# Varying a minibinder against a hemerythrin-like protein

The target was a hemerythrin-like domain-containing protein from Gammaproteobacteria.

Target sequence: MRSASASSACVNCMNCRSSVGCTIRRTRPWSTSDGPMKRHAALHGLSGEHHRALVLARRLRNLTQDVQPAAVQELLALWRAEVGPHFIAEEERLLPLFARYSAPDHPLIIETLRQHVLMRSLLDEIGELVDAHETPLAPLHALGDALREHVRFEENELFPAVEAALPEAQLQRLQMYFMSL

Starting minibinder: MEYKFSNKEYFKAVAKRLAEEHAEGLEKLEKRSKKIKYDFGINDGDGNYSRYPYKELIEAAKEILEEEKKKQ

The two are predicted to dock like this:
Amino acid sequence: MRSASASSACVNCMNCRSSVGCTIRRTRPWSTSDGPMKRHAALHGLSGEHHRALVLARRLRNLTQDVQPAAVQELLALWRAEVGPHFIAEEERLLPLFARYSAPDHPLIIETLRQHVLMRSLLDEIGELVDAHETPLAPLHALGDALREHVRFEENELFPAVEAALPEAQLQRLQMYFMSL
Amino acid sequence: MEYKFSNKEYFKAVAKRLAEEHAEGLEKLEKRSKKIKYDFGINDGDGNYSRYPYKELIEAAKEILEEEKKKQ
């Protein structure tokens, strides 16, 4: 079945009329914007982790009631190894730094943390059901949905705002921090 | 321009907004987190939650809610 949902338009790709009208352009641009349509290097590590997070989100969304307990444990171990540390890096370094160049209660900080709290609450529910020897299918599906939407929120709203607010020197220091992890 | 605030000031500002929007959800999370056997990036494997900001956010939200009750 072909899904009719178009991928959300990348904000940067709105300026890439050349991809839609490349035959119209008189020159061969590398991009229709002032520079690369790329994430600042300081955020490359987090964006790479987002790619893997989307894979995990799809795996969670696709679980069926017959999932084996061992497979649930494997998915939770992947979460602990990859998503958990990703949230911590954002909470302990990215967001406080962004706050210092925006506001401590900036709406994007609040929304990021709200989504992190939501997913931790779902993890709590999953853990309780696992302890009770029950298959936590509904909260696993909800966790996959939440993770997918969270990644999209960070890529489309949070990360651009961080790039706009932080001075280049602070972005470079953030880059060095993330590379040392 | 860089804003100057302590980490405690930061968490209180964030918790105030979260408490205004999601106080019941934060209290439920706090109750459940004390029982979590599985540490999904919150726990270093020893049950230590002191560095994890959602605990601090929950405590700040509780302080704000208690302060609001006293104003009644």

Nothing here was measured experimentally; all structures and binding effects are computational predictions.

## 1. L57A

Binder L57, in the second helix, only grazed target L113. With L57A introduced, the predicted affinity of the binder for the target fell.

The variant could not be placed reliably on the target. So marginal a contact hardly explains the loss, and the leucine may instead have supported the binder's own fold. The starting design remained the parent sequence, the base for the next variant.

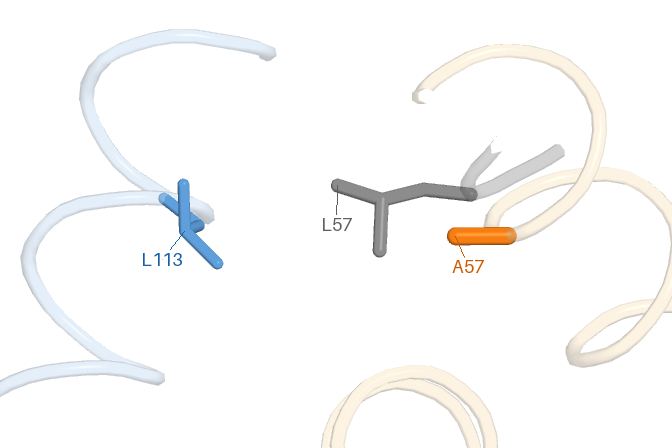
L57A and target L113, with the old side chain gray, the new one orange and the target residue blue. These views use one predicted model apiece and draw its polar contacts as dashes; only those that persist from model to model count as bonds in the text.

## 2. L26F + Y38R + G45K

Binder Y38, in a loop, rested against target G127 and D131, while L26 in the first helix and G45 in another loop had no lasting target contact. When assessed, this variant was predicted to underperform the parent sequence.

No dependable binding arrangement emerged. Arginine might have paired with target D131, but the variant also gave up an aromatic contact and a flexible glycine, and the effects could not be separated. None of the substitutions was kept.

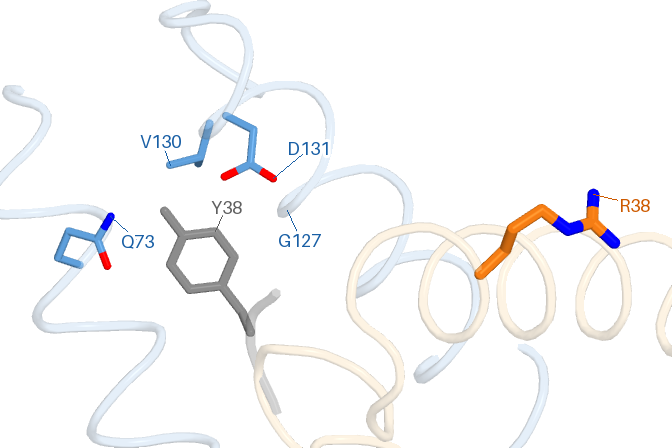
Y38R laid onto the earlier design's pose, with target Q73, G127, V130 and D131.

## 3. Y3Q + G25E

Binder Y3, in the N-terminal loop, lay against target R100, Y101 and S102 and hydrogen-bonded to R100 and S102. G25, in the first helix, had no consistent partner. Under Y3Q + G25E, computed affinity for the target went up.

Q3 lost the tyrosine's packing but kept the backbone-to-backbone hydrogen bond with target R100 and the bond to the S102 backbone. E25 formed a salt bridge with target R114. That charge pair, along with glutamate's greater helix propensity, plausibly helped, although neither substitution was tested alone. This variant became the parent sequence.

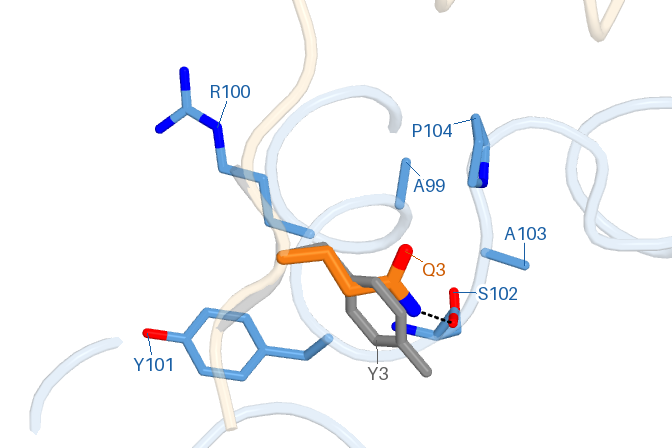
Y3Q beside target residues A99 through P104.

## 4. H22L

Binder H22, in the first helix, leaned against target R114. Introducing H22L gave looser predicted binding.

L22 touched more of the target, reaching V117 and L118 as well as R114. However, binder E25 lost its salt bridge with R114 and turned to target L118 and S121. The added hydrophobic contact apparently did not make up for that rearrangement, which shows why a substitution's neighbors deserve inspection too. H22 stayed.

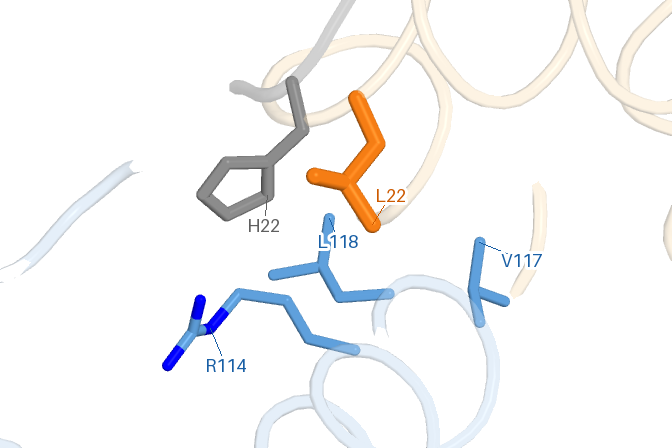
H22L with target R114, V117 and L118, the old binder laid onto the new pose.

## 5. E2I + Y10L

Binder E2, near the N-terminus, touched target Y101, and Y10 in the first helix covered target A99, P104 and I109. For the E2I + Y10L variant, the modelled binding affinity declined sharply.

Its position on the target was uncertain. Aromatic rings sit well against proline, and leucine may have been too small to cover this nonpolar patch, though losing the charge at position 2 could also have mattered. Both substitutions were discarded.

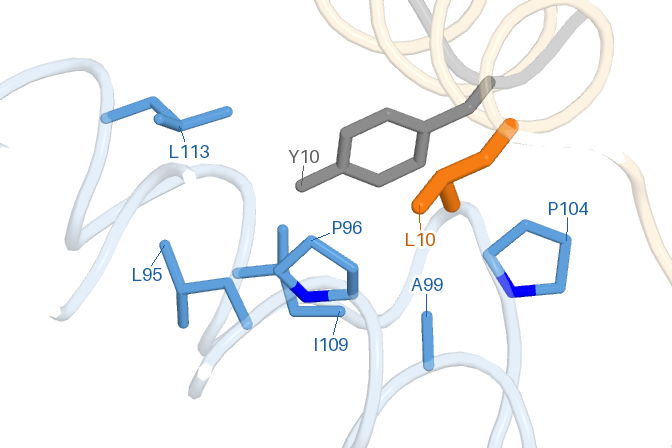
Y10L among target L95, P96, A99, P104, I109 and L113.

## 6. E25K + Y54E + L57P

Binder E25 was salt-bridged to target R114. In the second helix, Y54 lay against target R120, and L57 had no persistent contact. With these three substitutions introduced, the expected affinity fell steeply.

The prediction settled on no credible complex. Lysine would put a positive charge near target R114, glutamate would remove an aromatic surface, and proline tends to break helices. Any of these could have been responsible, and the parent sequence was unchanged.

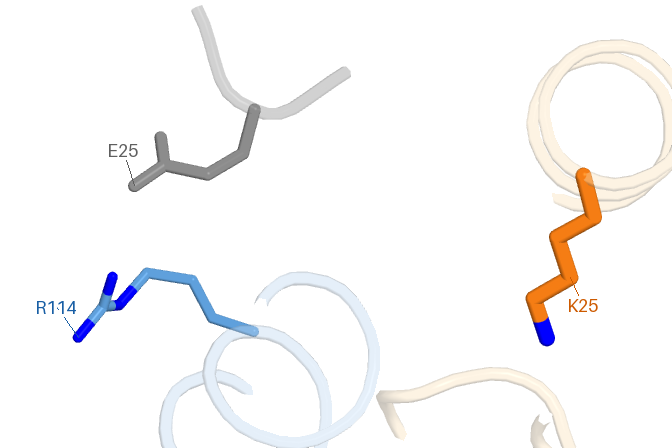
E25K laid onto the earlier design's pose, with target R114.

## 7. D39F

Binder D39, in the first strand, just brushed target R120. On assessment, the D39F variant outperformed the parent sequence by a wide predicted margin.

F39 itself made no consistent target contact in this model, but the binder shifted. Its L29 met target S121, R32 formed a salt bridge with target E125, and Y38 reached target R120. The gain may therefore have been indirect: phenylalanine suits a strand better than aspartate does and could have helped the binder sit differently. D39F was carried forward.

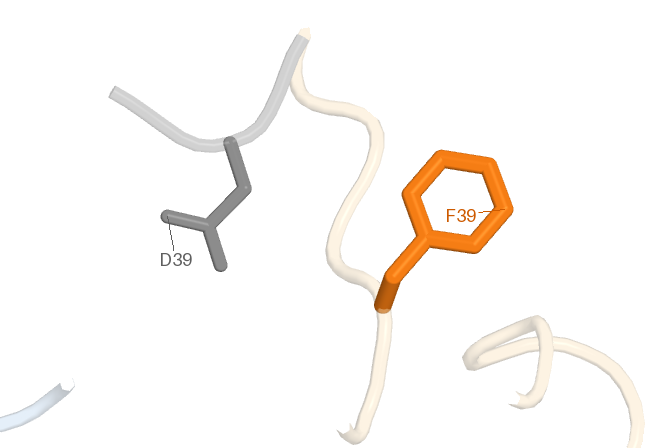
D39F, with the old binder laid onto the new pose and no target residue close enough to be drawn.

## 8. E2N + F5M + S33Q

Binder E2 now formed a salt bridge with target R100 and a hydrogen bond with Y101. F5, in the same loop, nestled against target A99, R100 and P104, while S33, just past the first helix, hydrogen-bonded to target D124. Under E2N + F5M + S33Q, predicted affinity dropped a long way.

No trustworthy placement was found. Removing both a charge and a ring around target R100 may have unfastened the N-terminal loop, but the longer side chain at position 33 could have contributed. The variant was set aside.

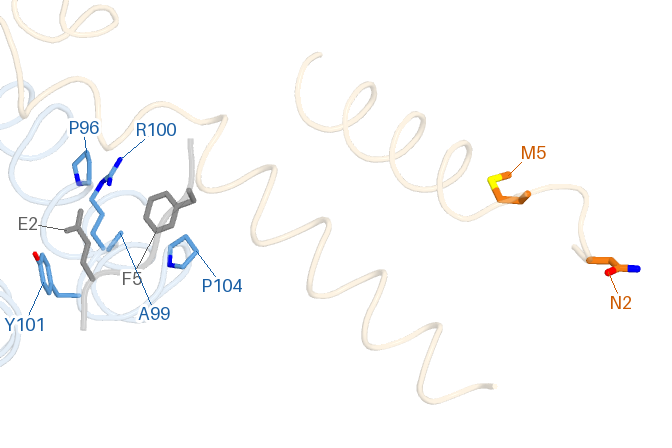
F5M and E2N laid onto the earlier design's pose, with target P96, A99, R100, Y101 and P104.

## 9. Q3E + F5Y

Binder Q3 hydrogen-bonded to the backbone of target R100 and S102, and F5 sat against target A99, R100 and P104. When Q3E + F5Y was introduced, the model showed much looser binding.

The binder moved. E3 lost those hydrogen bonds and only skimmed target P104, Y5 lay against P104 and D105, and binder E2 let go of target Y101. Perhaps the added hydroxyl fitted poorly in the phenylalanine's niche, or the new charge disturbed the loop. Q3 and F5 were retained.

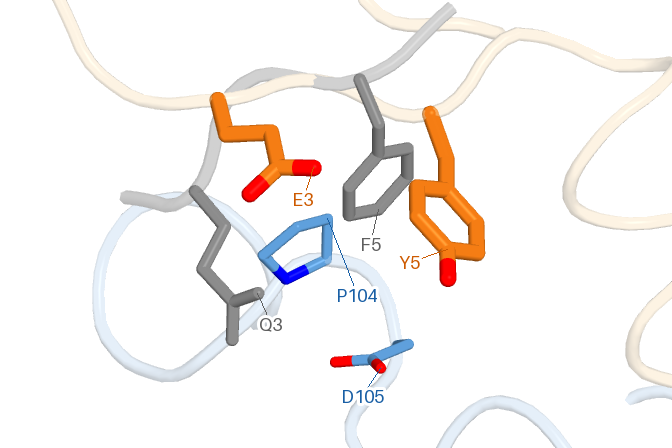
F5Y and Q3E with target P104 and D105, the old binder laid onto the new pose.

## 10. Q3R + E21R + Y54T

Binder Q3 ran alongside target R100 and S102. E21 in the first helix and Y54 in the second made only glancing contact with target I110 and V117, respectively. For this variant, computed binding affinity declined greatly.

The binding geometry was unresolved. The new arginines may have been repelled by target R100 and R114, and threonine may have supported the binder's fold less well than tyrosine. The parent sequence stood.

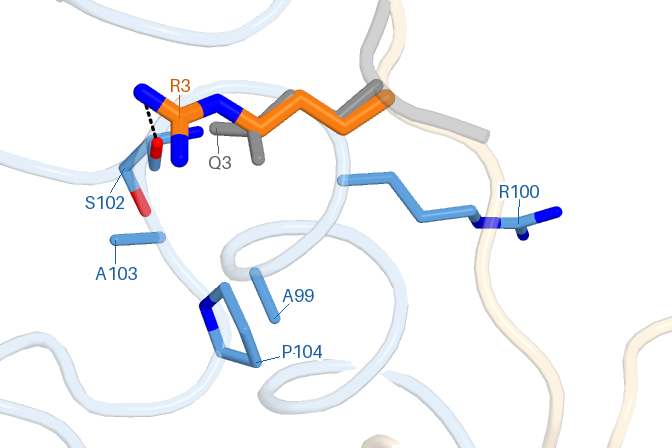
Q3R with target A99, R100, S102, A103 and P104.

## 11. Q3Y + R32K

Binder Q3 held the backbone of target R100 and S102, while R32, late in the first helix, touched target S121 and formed a salt bridge with E125. With Q3Y + R32K introduced, the predicted affinity held about steady.

Y3 kept the backbone bonds and regained its contact with target Y101, although binder E2 lost its hydrogen bond to that residue. K32 preserved the salt bridge with less packing. Keeping the backbone pairing and the positive charge seemed sufficient, though opposing effects could have cancelled. With no clear gain, neither substitution was adopted.

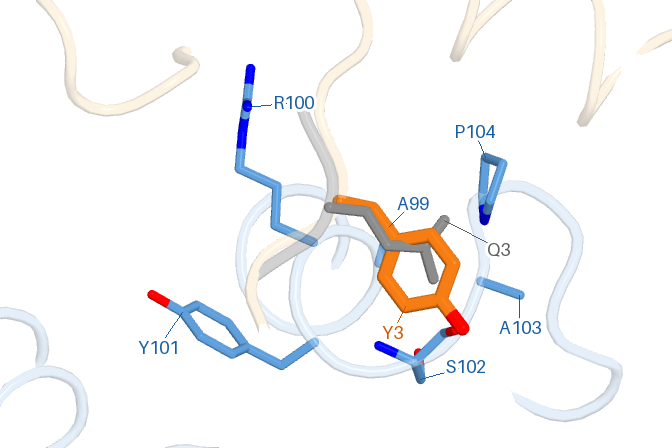
Q3Y alongside target residues A99 through P104.

## 12. I42A + G45E + I64A

Binder I42, in the first strand, touched target P96, and the backbone of G45 in the following loop hydrogen-bonded to target R173. I64, in the second helix, had no regular target contact. Assessed together, these substitutions gave a binder predicted to outperform the parent sequence.

A42 still touched target P96, E45 lay against target R100, and A64 stayed off the interface. Binder E25 gained contact with target L118, and S33 and K35 with D124, while F5 and N43 each lost a backbone hydrogen bond. An acidic group near R100 may have helped, though no salt bridge from E45 appeared and the credit could not be divided. All three entered the parent sequence.

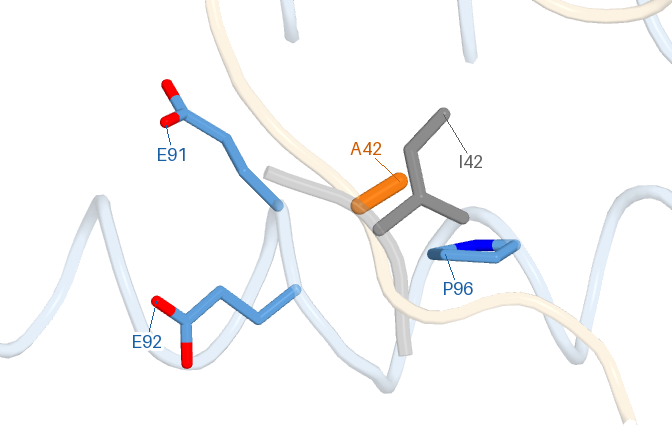
I42A with target E91, E92 and P96.

## 13. Y49R

Binder Y49, in the second strand, rested against target E92. Under Y49R, modelled affinity for the target went down substantially.

R49 did form a salt bridge with E92, but contacts were lost elsewhere, between binder E2 and target R100, L18 and R114, and E25 and L118. An exposed charge pair was probably a poor trade for a ring that may also have braced the strand. Y49 was kept.

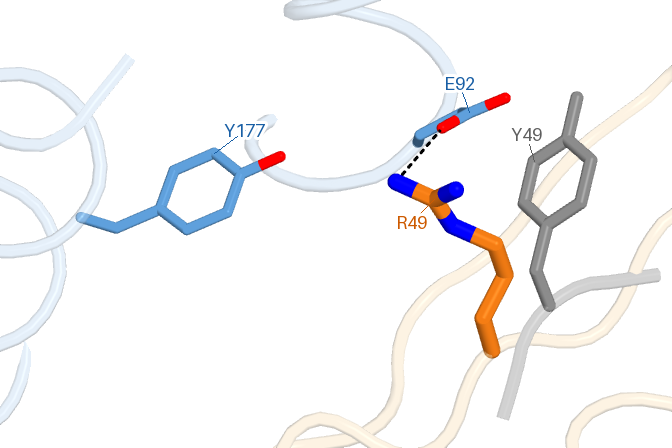
Y49R with target E92 and Y177.

## 14. R17W

Binder R17, in the first helix, lay against target I110 and formed a salt bridge with D105. Introducing R17W led to far looser predicted binding.

The variant found no convincing position on the target. Arginine offers both a long nonpolar stem for I110 and a charged tip for D105, whereas tryptophan brings rigid bulk without charge. That mismatch likely explained the loss, and the substitution was rejected.

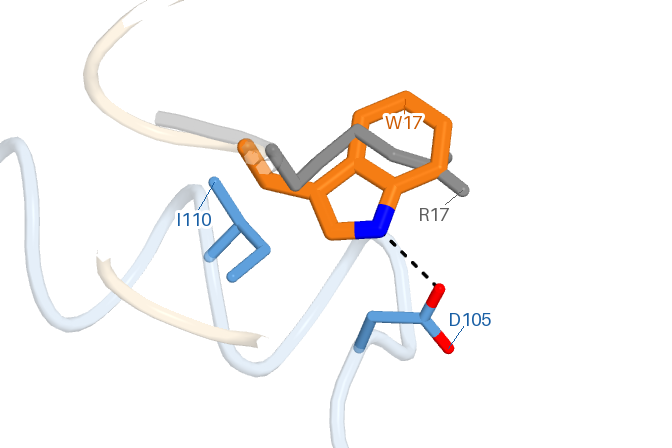
R17W with target D105 and I110.

## 15. R17H + E25I + S33R

Binder R17 and E25 formed salt bridges with target D105 and R114, respectively, and S33 hydrogen-bonded to target D124. For the R17H + E25I + S33R variant, the expected binding affinity declined heavily.

H17 still touched target D105 and I110, but with a hydrogen bond in place of the salt bridge. I25 touched R114 without pairing with its charge, R33 had no stable partner, and binder R32 came close to the like-charged target R120. The weakened polar network was a likely cause, though no single substitution could be blamed. None was carried forward.

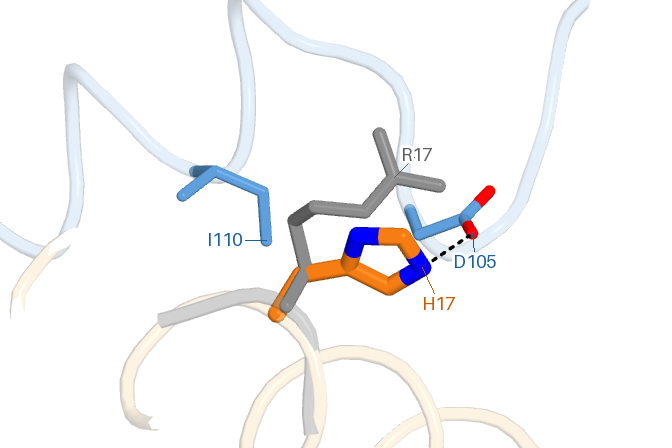
R17H with target D105 and I110.

## 16. H22D + F39D + E45G

Binder H22 touched target R114, F39 by now lay against target L113 and V117, and E45 met target R100. With H22D + F39D + E45G introduced, the computed affinity fell markedly.

The complex could not be modelled with confidence. Aspartate would suit the hydrophobic surface beside position 39 poorly, consistent with the earlier predicted gain from D39F alone, but the other two substitutions may have added to the loss. The parent sequence was retained.

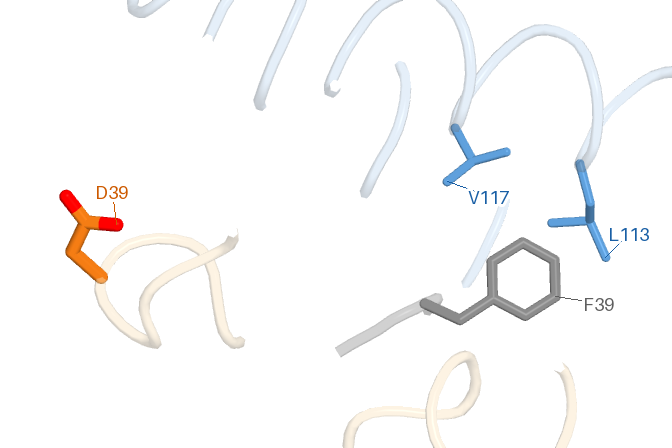
F39D laid onto the earlier design's pose, with target L113 and V117.

## The resulting design

The best design was variant 12, which carried Y3Q + G25E + D39F + I42A + G45E + I64A. It had a confidently modelled interface and was predicted to bind far better than the starting design.

Final sequence: MEQKFSNKEYFKAVAKRLAEEHAEELEKLEKRSKKIKYFFGANDEDGNYSRYPYKELIEAAKEALEEEKKKQ

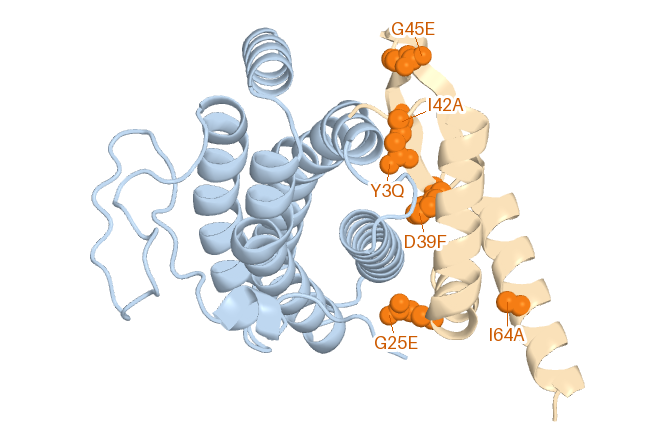
The whole final complex, with the target pale blue, the binder pale orange and the side chains that differ from the start as orange spheres.

## What the predictions favored

Around target P96 to P104, the predictions favored aromatic rings at binder positions 5 and 10, an acidic residue at position 2 beside target R100, and glutamine or tyrosine at position 3 to maintain the backbone hydrogen bonds. The best design also had a small A42 against target P96 and E45 against R100. These preferences came from combined substitutions and were therefore tentative.

Along the target helix running from I109 to E125, the best design placed hydrophobic binder residues V14, L18, L29, F39 and F40 against the surface formed by I110, L113, V117 and L118. Phenylalanine at position 39 gave the clearest single predicted gain. Complementary charges flanked this surface: binder R17 for target D105, E25 for R114, and arginine or lysine at position 32 for E125. Binder H22 beside target R114, S33 beside D124 and Y49 against E92 were also worth preserving.

The predictions argued against removing those salt bridges, putting charge at binder positions 3 or 39, trading the ring at position 49 for a charge pair, or shrinking L57 despite its slight contact. Added hydrophobic contact was not favored when it came at the expense of a neighboring salt bridge.